Client: What surface of the target does this binder cover?

Consultant: It covers a patch of helices, strand edges and loops on the lactose phosphotransferase system repressor from Actinomycetota, mixing charged side chains, hydrophobic spots and exposed backbone. The structures and outcomes are all computed predictions, untested by experiment.

Client: Here is the target: MYAEERQHEIVTLARNLGRVSVTELATRYSVTSETIRRDLDALSTRGLLSRVHGGAVPVDKLRLTEASLHDRQVTSPERKLAIAERAVALLPERAELTVLLDAGTTTARLCPLLPPWVSMVVTNSVPIAGELAEREDLNVLLLGGQVRGITQATVGTEAYAALERLRVDVAFIGTNGFSVDHGFSTPDPNEAAIKRAMVATARHVYVLADATKFGADYLVQFAGLGDVDALITDSRLEEASRAAFAQADLHVEVA

And the starting nanobody, numbered sequentially along its chain: QVQLVESGGGVVQPGRSLRLSCAASGSTFGLYDKGWYRQAPGKQRELVASIIGAKGNTNYADSVKGRFTISRDNSKNTMYLQMNSLKPEDTAVYYCYAGRWPGEDGSPDEDGGYWGQGTQVTVSS

The predicted pose of the binder on its target:
């Protein structure tokens, strides 16, 4: 295993678990404890982790390190499915629904669940468009533009302009972070511009995010709480936090 | 179950104004798309105005555009219809509606929606 690959995985583990230990990492990667200490020291020197007794913890300033689509696909898969199931249940049983699907691993889980009365899907996601293109009774519009490899999503002026000419019934939008004070945010300005256009284009807007996204405020807000009909999240969001959102006039659906 | 109660109807002269209110029971009223409908004697119920989604996008019948304004106050579970420059043709029973989705082409969504009992508006000299 290459040291750079191991170090990347260590940062991801620390962020997901909140802490990593030298002994557990040495066992995990079948290397010496000294090898892991050198990795953690190198990562700490780069500002990616903070050393603590016997291990390391994430630095709160990891907002410039965006998780790849693959990394996001392997985190919380049962929670993402539950969120997707709850999201589809919000769709009305009325003919010829048009749905806008934002790129994202949680939104992608809606693809097999879409009811037959959905007549059209608009998406900026290459994987979502590819999956849905095989359905004979569904029209799929893939928004054109430059593909961001890390998200496999189209961005840019062409995608934005296409959205401005559209009106859809429902948008399902992903977020990198959400909070009561900041609303919904993402680190990349070009993705934020597309997400804002999706919010403007849809009659009803739902944001899908597992509860680990709570409390993160990324560089670019794309929607305030008043722009969104509901946040759909999992049961790990504490009741006090749900109440705070309700007091701020945002409905929270818990999967 | 959501209950809707209209108020503010009455008899007015042409050119005058009225404000209708629709008070709702239930804390989830903010999730519903909201509308005002009216039904004149011998006619079908028609959409007058709607306010859709959290963003509050409004739609108006052509016959009332520029004269009527729909609004809401989610903290009070209340929807309003400000009716200015009233005409005899506006005479009808006005109904408050709350539903998950607006009806097709101005018709009510028969599934999952709630209607008030109606309030009479009469415009006559």
């Amino acid at each position: 295993m290459y040291a750079e690959e191991r170090q990347h995985e260590i940062v991801t583990l620390a962020r997901n678990l909140g802490r990593v230990s030298v002994t557990e990492l040495a066992t995990r990667y079948s290397v010496t404890s000294e090898t892991i200490r050198r990795d953690l020291d190198a990562l700490s020197t780069r500002g990616l982790l903070s050393r603590v007794h016997g291990g390391a913890v994430p630095v709160d300033k990891l907002r410039l390190t965006e998780a790849s689509l693959h990394d996001r696909q392997v985190t919380s898969p049962e929670r993402k499915l539950a969120i997707a199931e709850r999201a589809v249940a919000l769709l009305p049983e009325r003919a010829e629904l048009t749905v806008l699907l934002d790129a994202g691993t949680t939104t992608a889980r809606l693809c097999p669940l879409l009811p037959p009365w959905v007549s059209m899907v608009v998406t900026n996601s290459v994987p979502i468009a590819g999956e849905l293109a095989e359905r004979e009774d569904l029209n799929v519009l893939l928004l054109g533009g430059q593909v961001r490899g890390i998200t496999q999503a189209t961005v840019g002026t062409e995608a934005y302009a296409a959205l401005e000419r559209l009106r859809v019934d429902v948008a399902f939008i992903g977020t990198n972070g959400f909070s009561v004070d900041h609303g919904f945010s993402t680190p990349d300005p070009n993705e934020a511009a597309i997400k804002r256009a999706m919010v403007a284009t849809a009659r009803h807007v739902y944001v899908l995010a597992d509860a680990t996204k709570f409390g993160a405020d990324y560089l670019v807000q794309f929607a305030g709480l008043g722009d969104v009909d509901a946040l759909i999240t999992d049961s790990r969001l504490e009741e006090a936090s749900r109440a705070a959102f309700a007091q701020a006039d945002l409905h929270v659906e818990v999967a | 179950q959501v209950q809707l109660v209209e108020s503010g109807g009455g008899v007015v002269q042409p050119g005058r104004s009225l404000r209708l209110s629709c008070a709702a029971s239930g804390s989830t009223f903010g999730l519903y798309d909201k509308g005002w409908y009216r039904q004149a004697p011998g006619k079908q119920r028609e959409l007058v105005a709607s306010i859709i989604g959290a963003k509050g996008n409004t739609n108006y019948a052509d016959s009332v555009k520029g004269r009527f304004t729909i609004s809401r106050d989610n903290s009070k579970n209340t929807m309003y219809l400000q009716m200015n420059s009233l005409k005899p043709e506006d005479t009808a029973v006005y109904y408050c509606y709350a539903g998950r989705w607006p009806g097709e082409d101005g018709s009510p969504d028969e599934d999952g929606g709630y209607w008030g009992q109606g309030t009479q508006v009469t415009v006559s000299s």

Where do they meet?

Consultant: In CDR1, binder Leu31 rests against target His251, and Asp33 hydrogen-bonds to His204. CDR2 lies over the target's Val199, Ala202 and Asp227 to Asp229. Framework Asn74 reaches target Asp249, and Trp101 in CDR3 sits against target Pro92, Val170 and His204.

Client: Each substitution goes into the binder, on the running best. Arg100 in CDR3 grazes target Leu90 and His204. Is Arg100→Leu predicted to strengthen or weaken binding?

Consultant: Predicted to weaken it. The design has no reliable docked arrangement, so contacts cannot explain why.

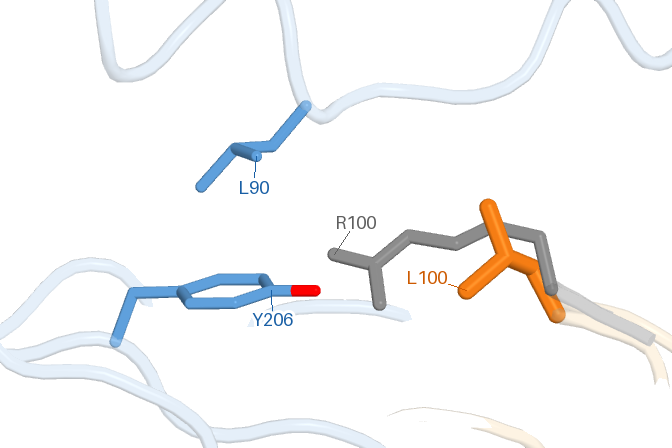
Arg100→Leu near target Leu90 and Tyr206, with the old side chain gray, the new one orange and target residues blue. Throughout, dashed lines are the polar contacts of just the one model drawn; the text goes by what most predictions agree on, which may be fewer bonds.

Client: Ile52 in CDR2 brushes target Arg203 and His204. Would Ile52→Tyr bind better or worse than the running best?

Consultant: Neither; predicted binding is about the same. The ring lies against Arg203 without evident benefit, so Ile52 stays.

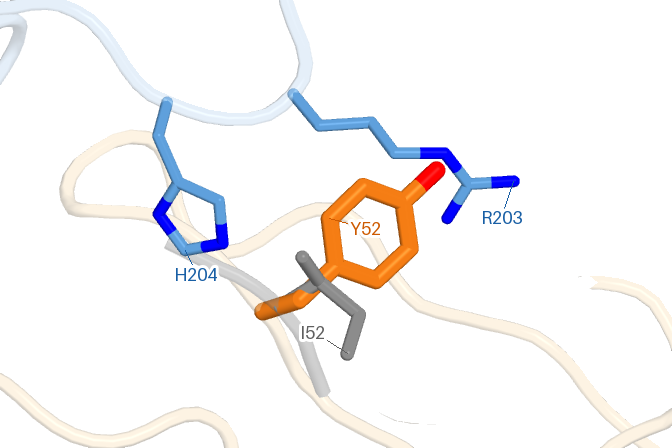
Ile52→Tyr beside target Arg203 and His204.

Client: Lys55 in CDR2 hydrogen-bonds to the backbone of target Val199 and Ala202 and leans on Val199 and Asp227. Does Lys55→Arg retain, exceed or fall short of the running best?

Consultant: It falls short in predicted binding, and its placement becomes uncertain. The charge is kept, so perhaps these backbone carbonyls suit lysine's compact ammonium tip better than a broad guanidinium.

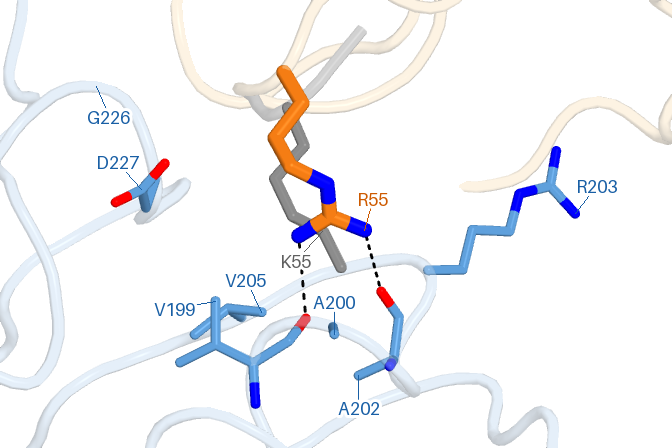
Lys55→Arg among target Val199, Ala202 and Asp227.

Client: Gly30 in CDR1 has no lasting target contact. Is Gly30→Arg a help, a hindrance or neither?

Consultant: A predicted help, and it joins the running best. Arg30 forms a salt bridge with target Asp249, which probably explains the gain.

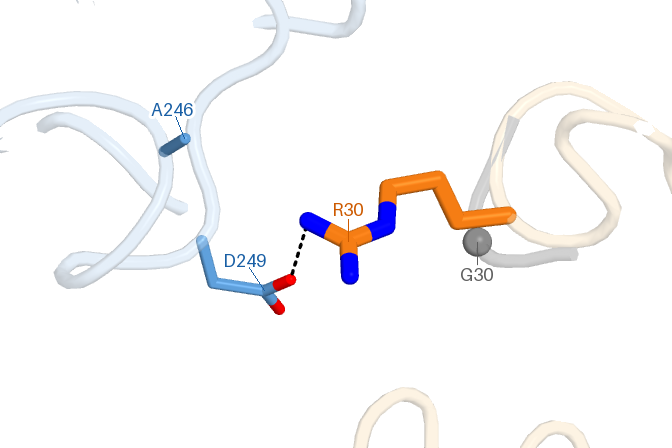
Gly30→Arg near target Ala246 and Asp249.

Client: Lys55 now bonds to the backbone of target Ala200 too. Does Lys55→Leu leave binding intact?

Consultant: No, it is predicted to impair binding severely, and no dependable binding position emerges. Leucine's side chain cannot donate hydrogen bonds, so it presumably leaves those carbonyls without a partner.

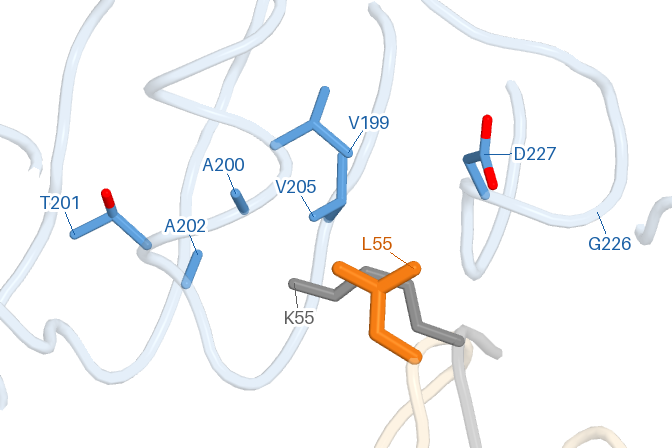
Lys55→Leu among target Val199, Ala200, Ala202 and Asp227.

Client: Gly103 in CDR3 just skims target Arg203. Do you rate Gly103→Phe positive, negative or null for affinity?

Consultant: Null, by prediction. The ring finds no consistent target contact, and the running best keeps glycine.

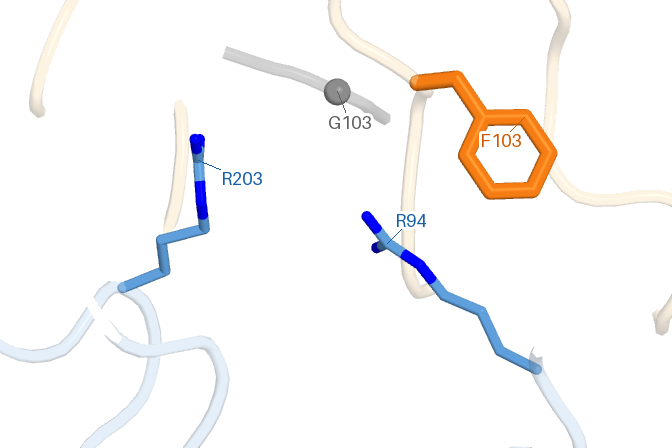
Gly103→Phe near target Arg94 and Arg203.

Client: Pro102 in CDR3 hydrogen-bonds through its backbone to target Arg203. Should Pro102→Leu strengthen or weaken binding?

Consultant: It is predicted to strengthen it and is carried forward. The backbone bond persists, and binder Arg30 gains a hydrogen bond to the backbone of target Asp229. Leucine adds no contact itself, so releasing proline's constraint may let the loop settle better.

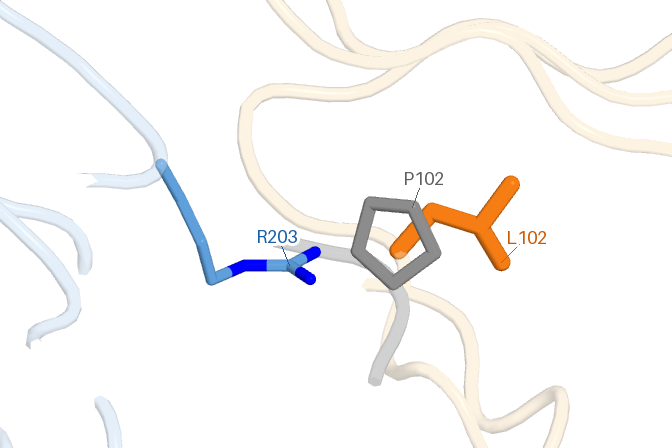
Pro102→Leu beside target Arg203.

Client: Arg100 now lightly touches target Leu90, Pro92 and His204. Would Arg100→Trp bind better or worse?

Consultant: Far worse, in the model, although tryptophan presses against Leu90 and Pro92. Hydrophobic contact apparently cannot replace what arginine supplies, possibly charge or flexibility.

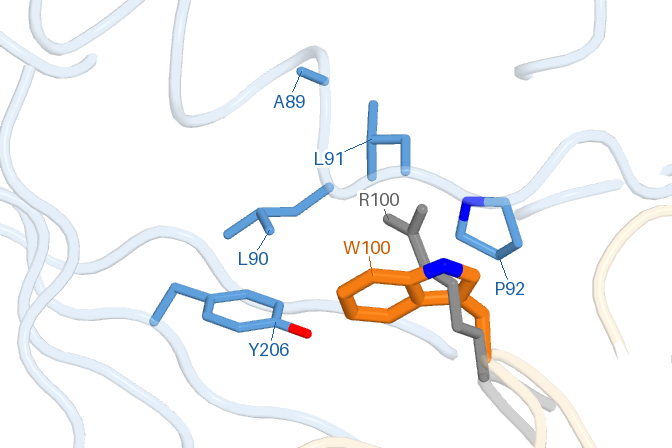
Arg100→Trp near target Leu90, Pro92 and Tyr206.

Client: With arginine making those same light contacts, does Arg100→Val match, exceed or fall short of the running best?

Consultant: It falls short in predicted binding. Valine only brushes target His204. Since a small replacement also loses, excess bulk is unlikely to be the whole explanation.

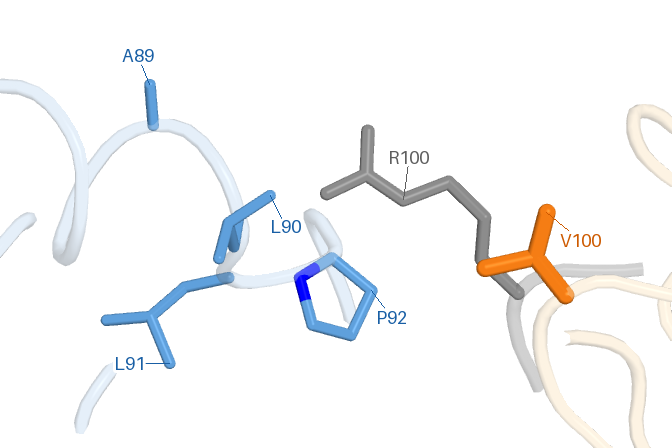
Arg100→Val near target Leu90 and Pro92.

Client: Arg30 lies against target Asp249, forms a salt bridge with it, and hydrogen-bonds to the backbone of Val228, Asp229 and Asp249. What is your verdict on Arg30→Lys?

Consultant: Neither help nor hindrance, as modelled. Lysine keeps only the salt bridge, suggesting that the charge matters more than the backbone bonds. Arg30 stays.

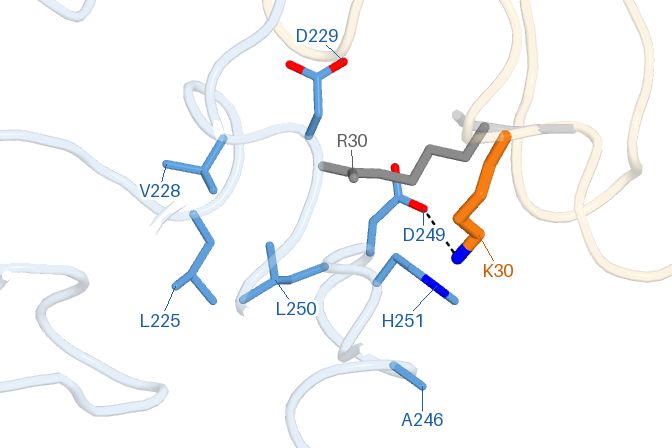
Arg30→Lys near target Val228, Asp229 and Asp249.

Client: Gly103 still skims target Arg203. With Leu102 next door, does Gly103→Phe leave binding intact?

Consultant: Yes, and it improves predicted binding, making this the running best. Phe103 settles against target Pro92 and Arg94, and binder Asp105 gains a salt bridge with Arg94. Binder Arg30 loses its packing against Asp249 and its bonds to the Asp229 and Asp249 backbone. The same substitution was neutral beside Pro102, so replacing proline probably lets the ring reach this patch.

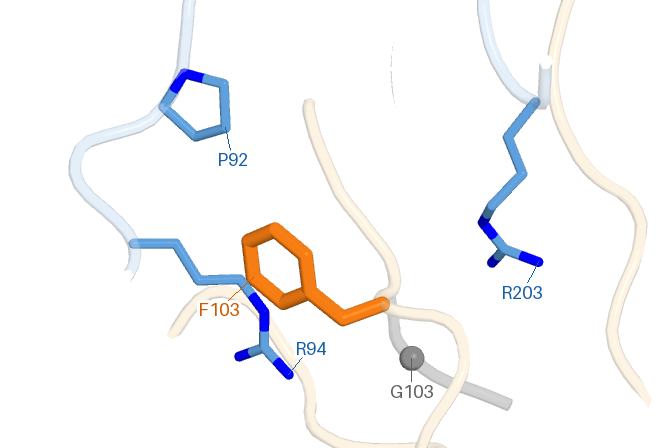
Gly103→Phe near target Pro92, Arg94 and Arg203.

Client: In this reshaped loop, Arg100 grazes target Leu90 and His204. Is Arg100→Leu positive, negative or null here?

Consultant: Strongly negative for predicted affinity. Leucine nestles against Leu90, binder Arg30 regains contacts with target Asp249, and binder Asp33 pairs with Arg203. However, binder Ala54 and Glu104 lose their packing against target Val228 and Arg203, respectively. Arginine may help hold the binder's orientation, though its own contacts don't show how.

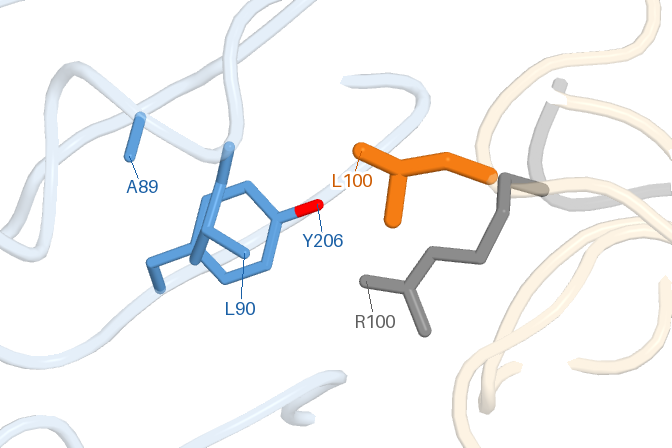
Arg100→Leu near target Ala89, Leu90 and Tyr206.

Client: Gly99 in CDR3 has no regular contact with the target. Would you expect Gly99→Ala to strengthen or weaken binding?

Consultant: It is predicted to weaken it. Alanine makes no steady contact either. Binder Lys55 and Asn74 gain hydrogen bonds to the target's Ala200 backbone and Asp249, respectively, but binder Ser107 loses one to Arg94. The added methyl may disturb the loop's shape.

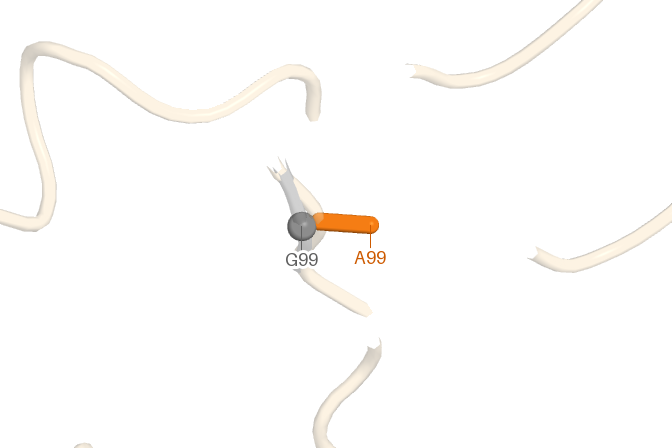
Gly99→Ala, with no target residue close enough to draw.

Client: Glu104 in CDR3 rests against target Arg203. Would Glu104→Asp bind better or worse?

Consultant: About the same, by prediction. Aspartate keeps that contact and adds a salt bridge with Arg203, whose benefit may be offset by giving up surrounding water. Glu104 stays.

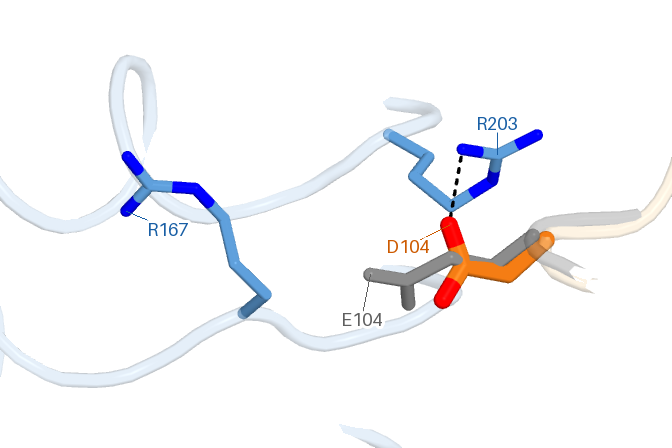
Glu104→Asp near target Arg167 and Arg203.

Client: Ile52 now sits against target Arg203. Does Ile52→Thr retain, exceed or fall short of the running best's binding?

Consultant: It is predicted to fall short. Threonine hardly reaches Arg203. Since tyrosine was tolerated, this position probably needs enough bulk to cover the arginine's hydrocarbon stem.

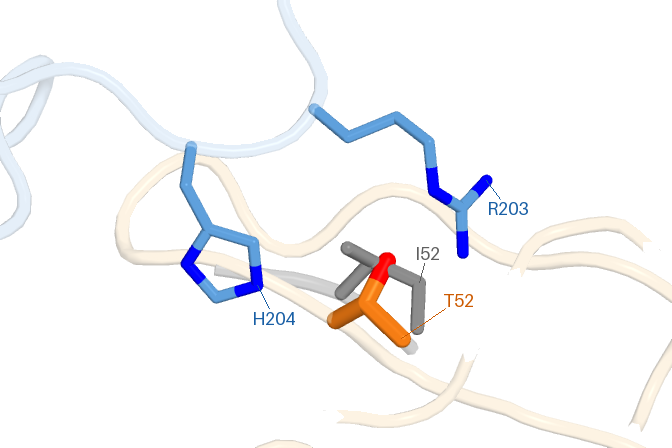
Ile52→Thr beside target Arg203 and His204.

Client: Glu110 in CDR3 makes no persistent target contact. Does Glu110→Asp help, hinder or neither?

Consultant: Neither, in the prediction. Aspartate also stays off the target and keeps the charge, so little seems to change. Glu110 remains.

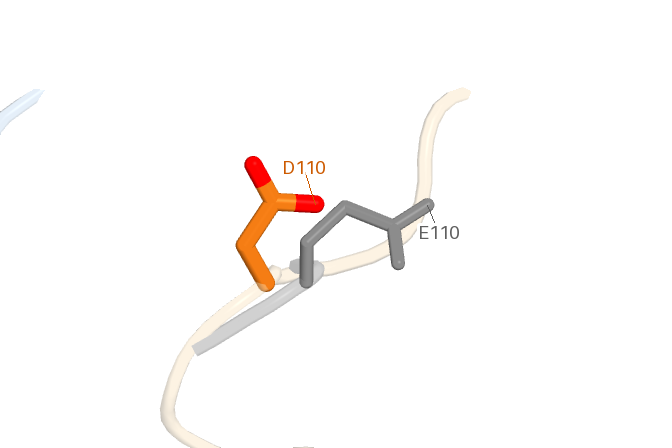
Glu110→Asp, with no target residue near enough to show.

Client: Which design is best overall?

Consultant: The one with Gly30→Arg/Pro102→Leu/Gly103→Phe. It is predicted to bind far better than the start, with a confidently modelled interface.

Its sequence is: QVQLVESGGGVVQPGRSLRLSCAASGSTFRLYDKGWYRQAPGKQRELVASIIGAKGNTNYADSVKGRFTISRDNSKNTMYLQMNSLKPEDTAVYYCYAGRWLFEDGSPDEDGGYWGQGTQVTVSS

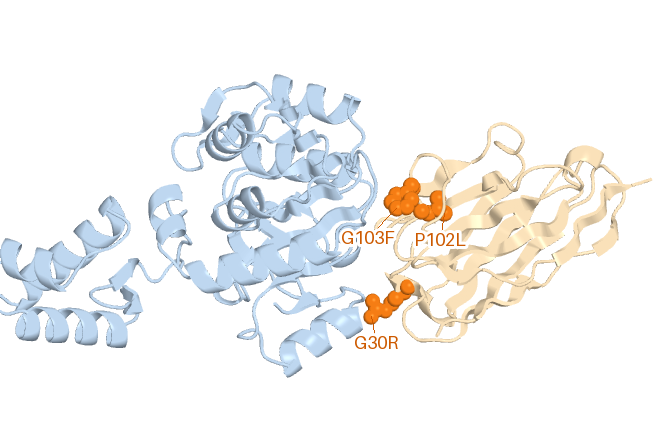
The final complex, with the target pale blue, the binder pale orange and the substituted side chains as orange spheres.

Client: So what does this target want from a binder?

Consultant: The predictions favor lysine at binder position 55, bonding to the backbone of target Val199 and Ala202, with Ala54 against Val228 and Asp229. They favor a sizeable side chain at 52 against target Arg203, and a positive one at 30 near Asp249, although Arg30 is not among the final model's steady contacts.

In CDR3, they favor leucine over proline at 102, together with phenylalanine at 103 against target Pro92 and Arg94. Binder Asp105 and Ser107 also engage Arg94, and either acidic residue serves at 104, beside Arg203. Binder Leu31, Asp33 and Trp101 complete the interface, though none was varied.

They argue against arginine or leucine at 55, threonine at 52, alanine at 99 and hydrophobic replacements for Arg100, however slight that arginine's contacts look.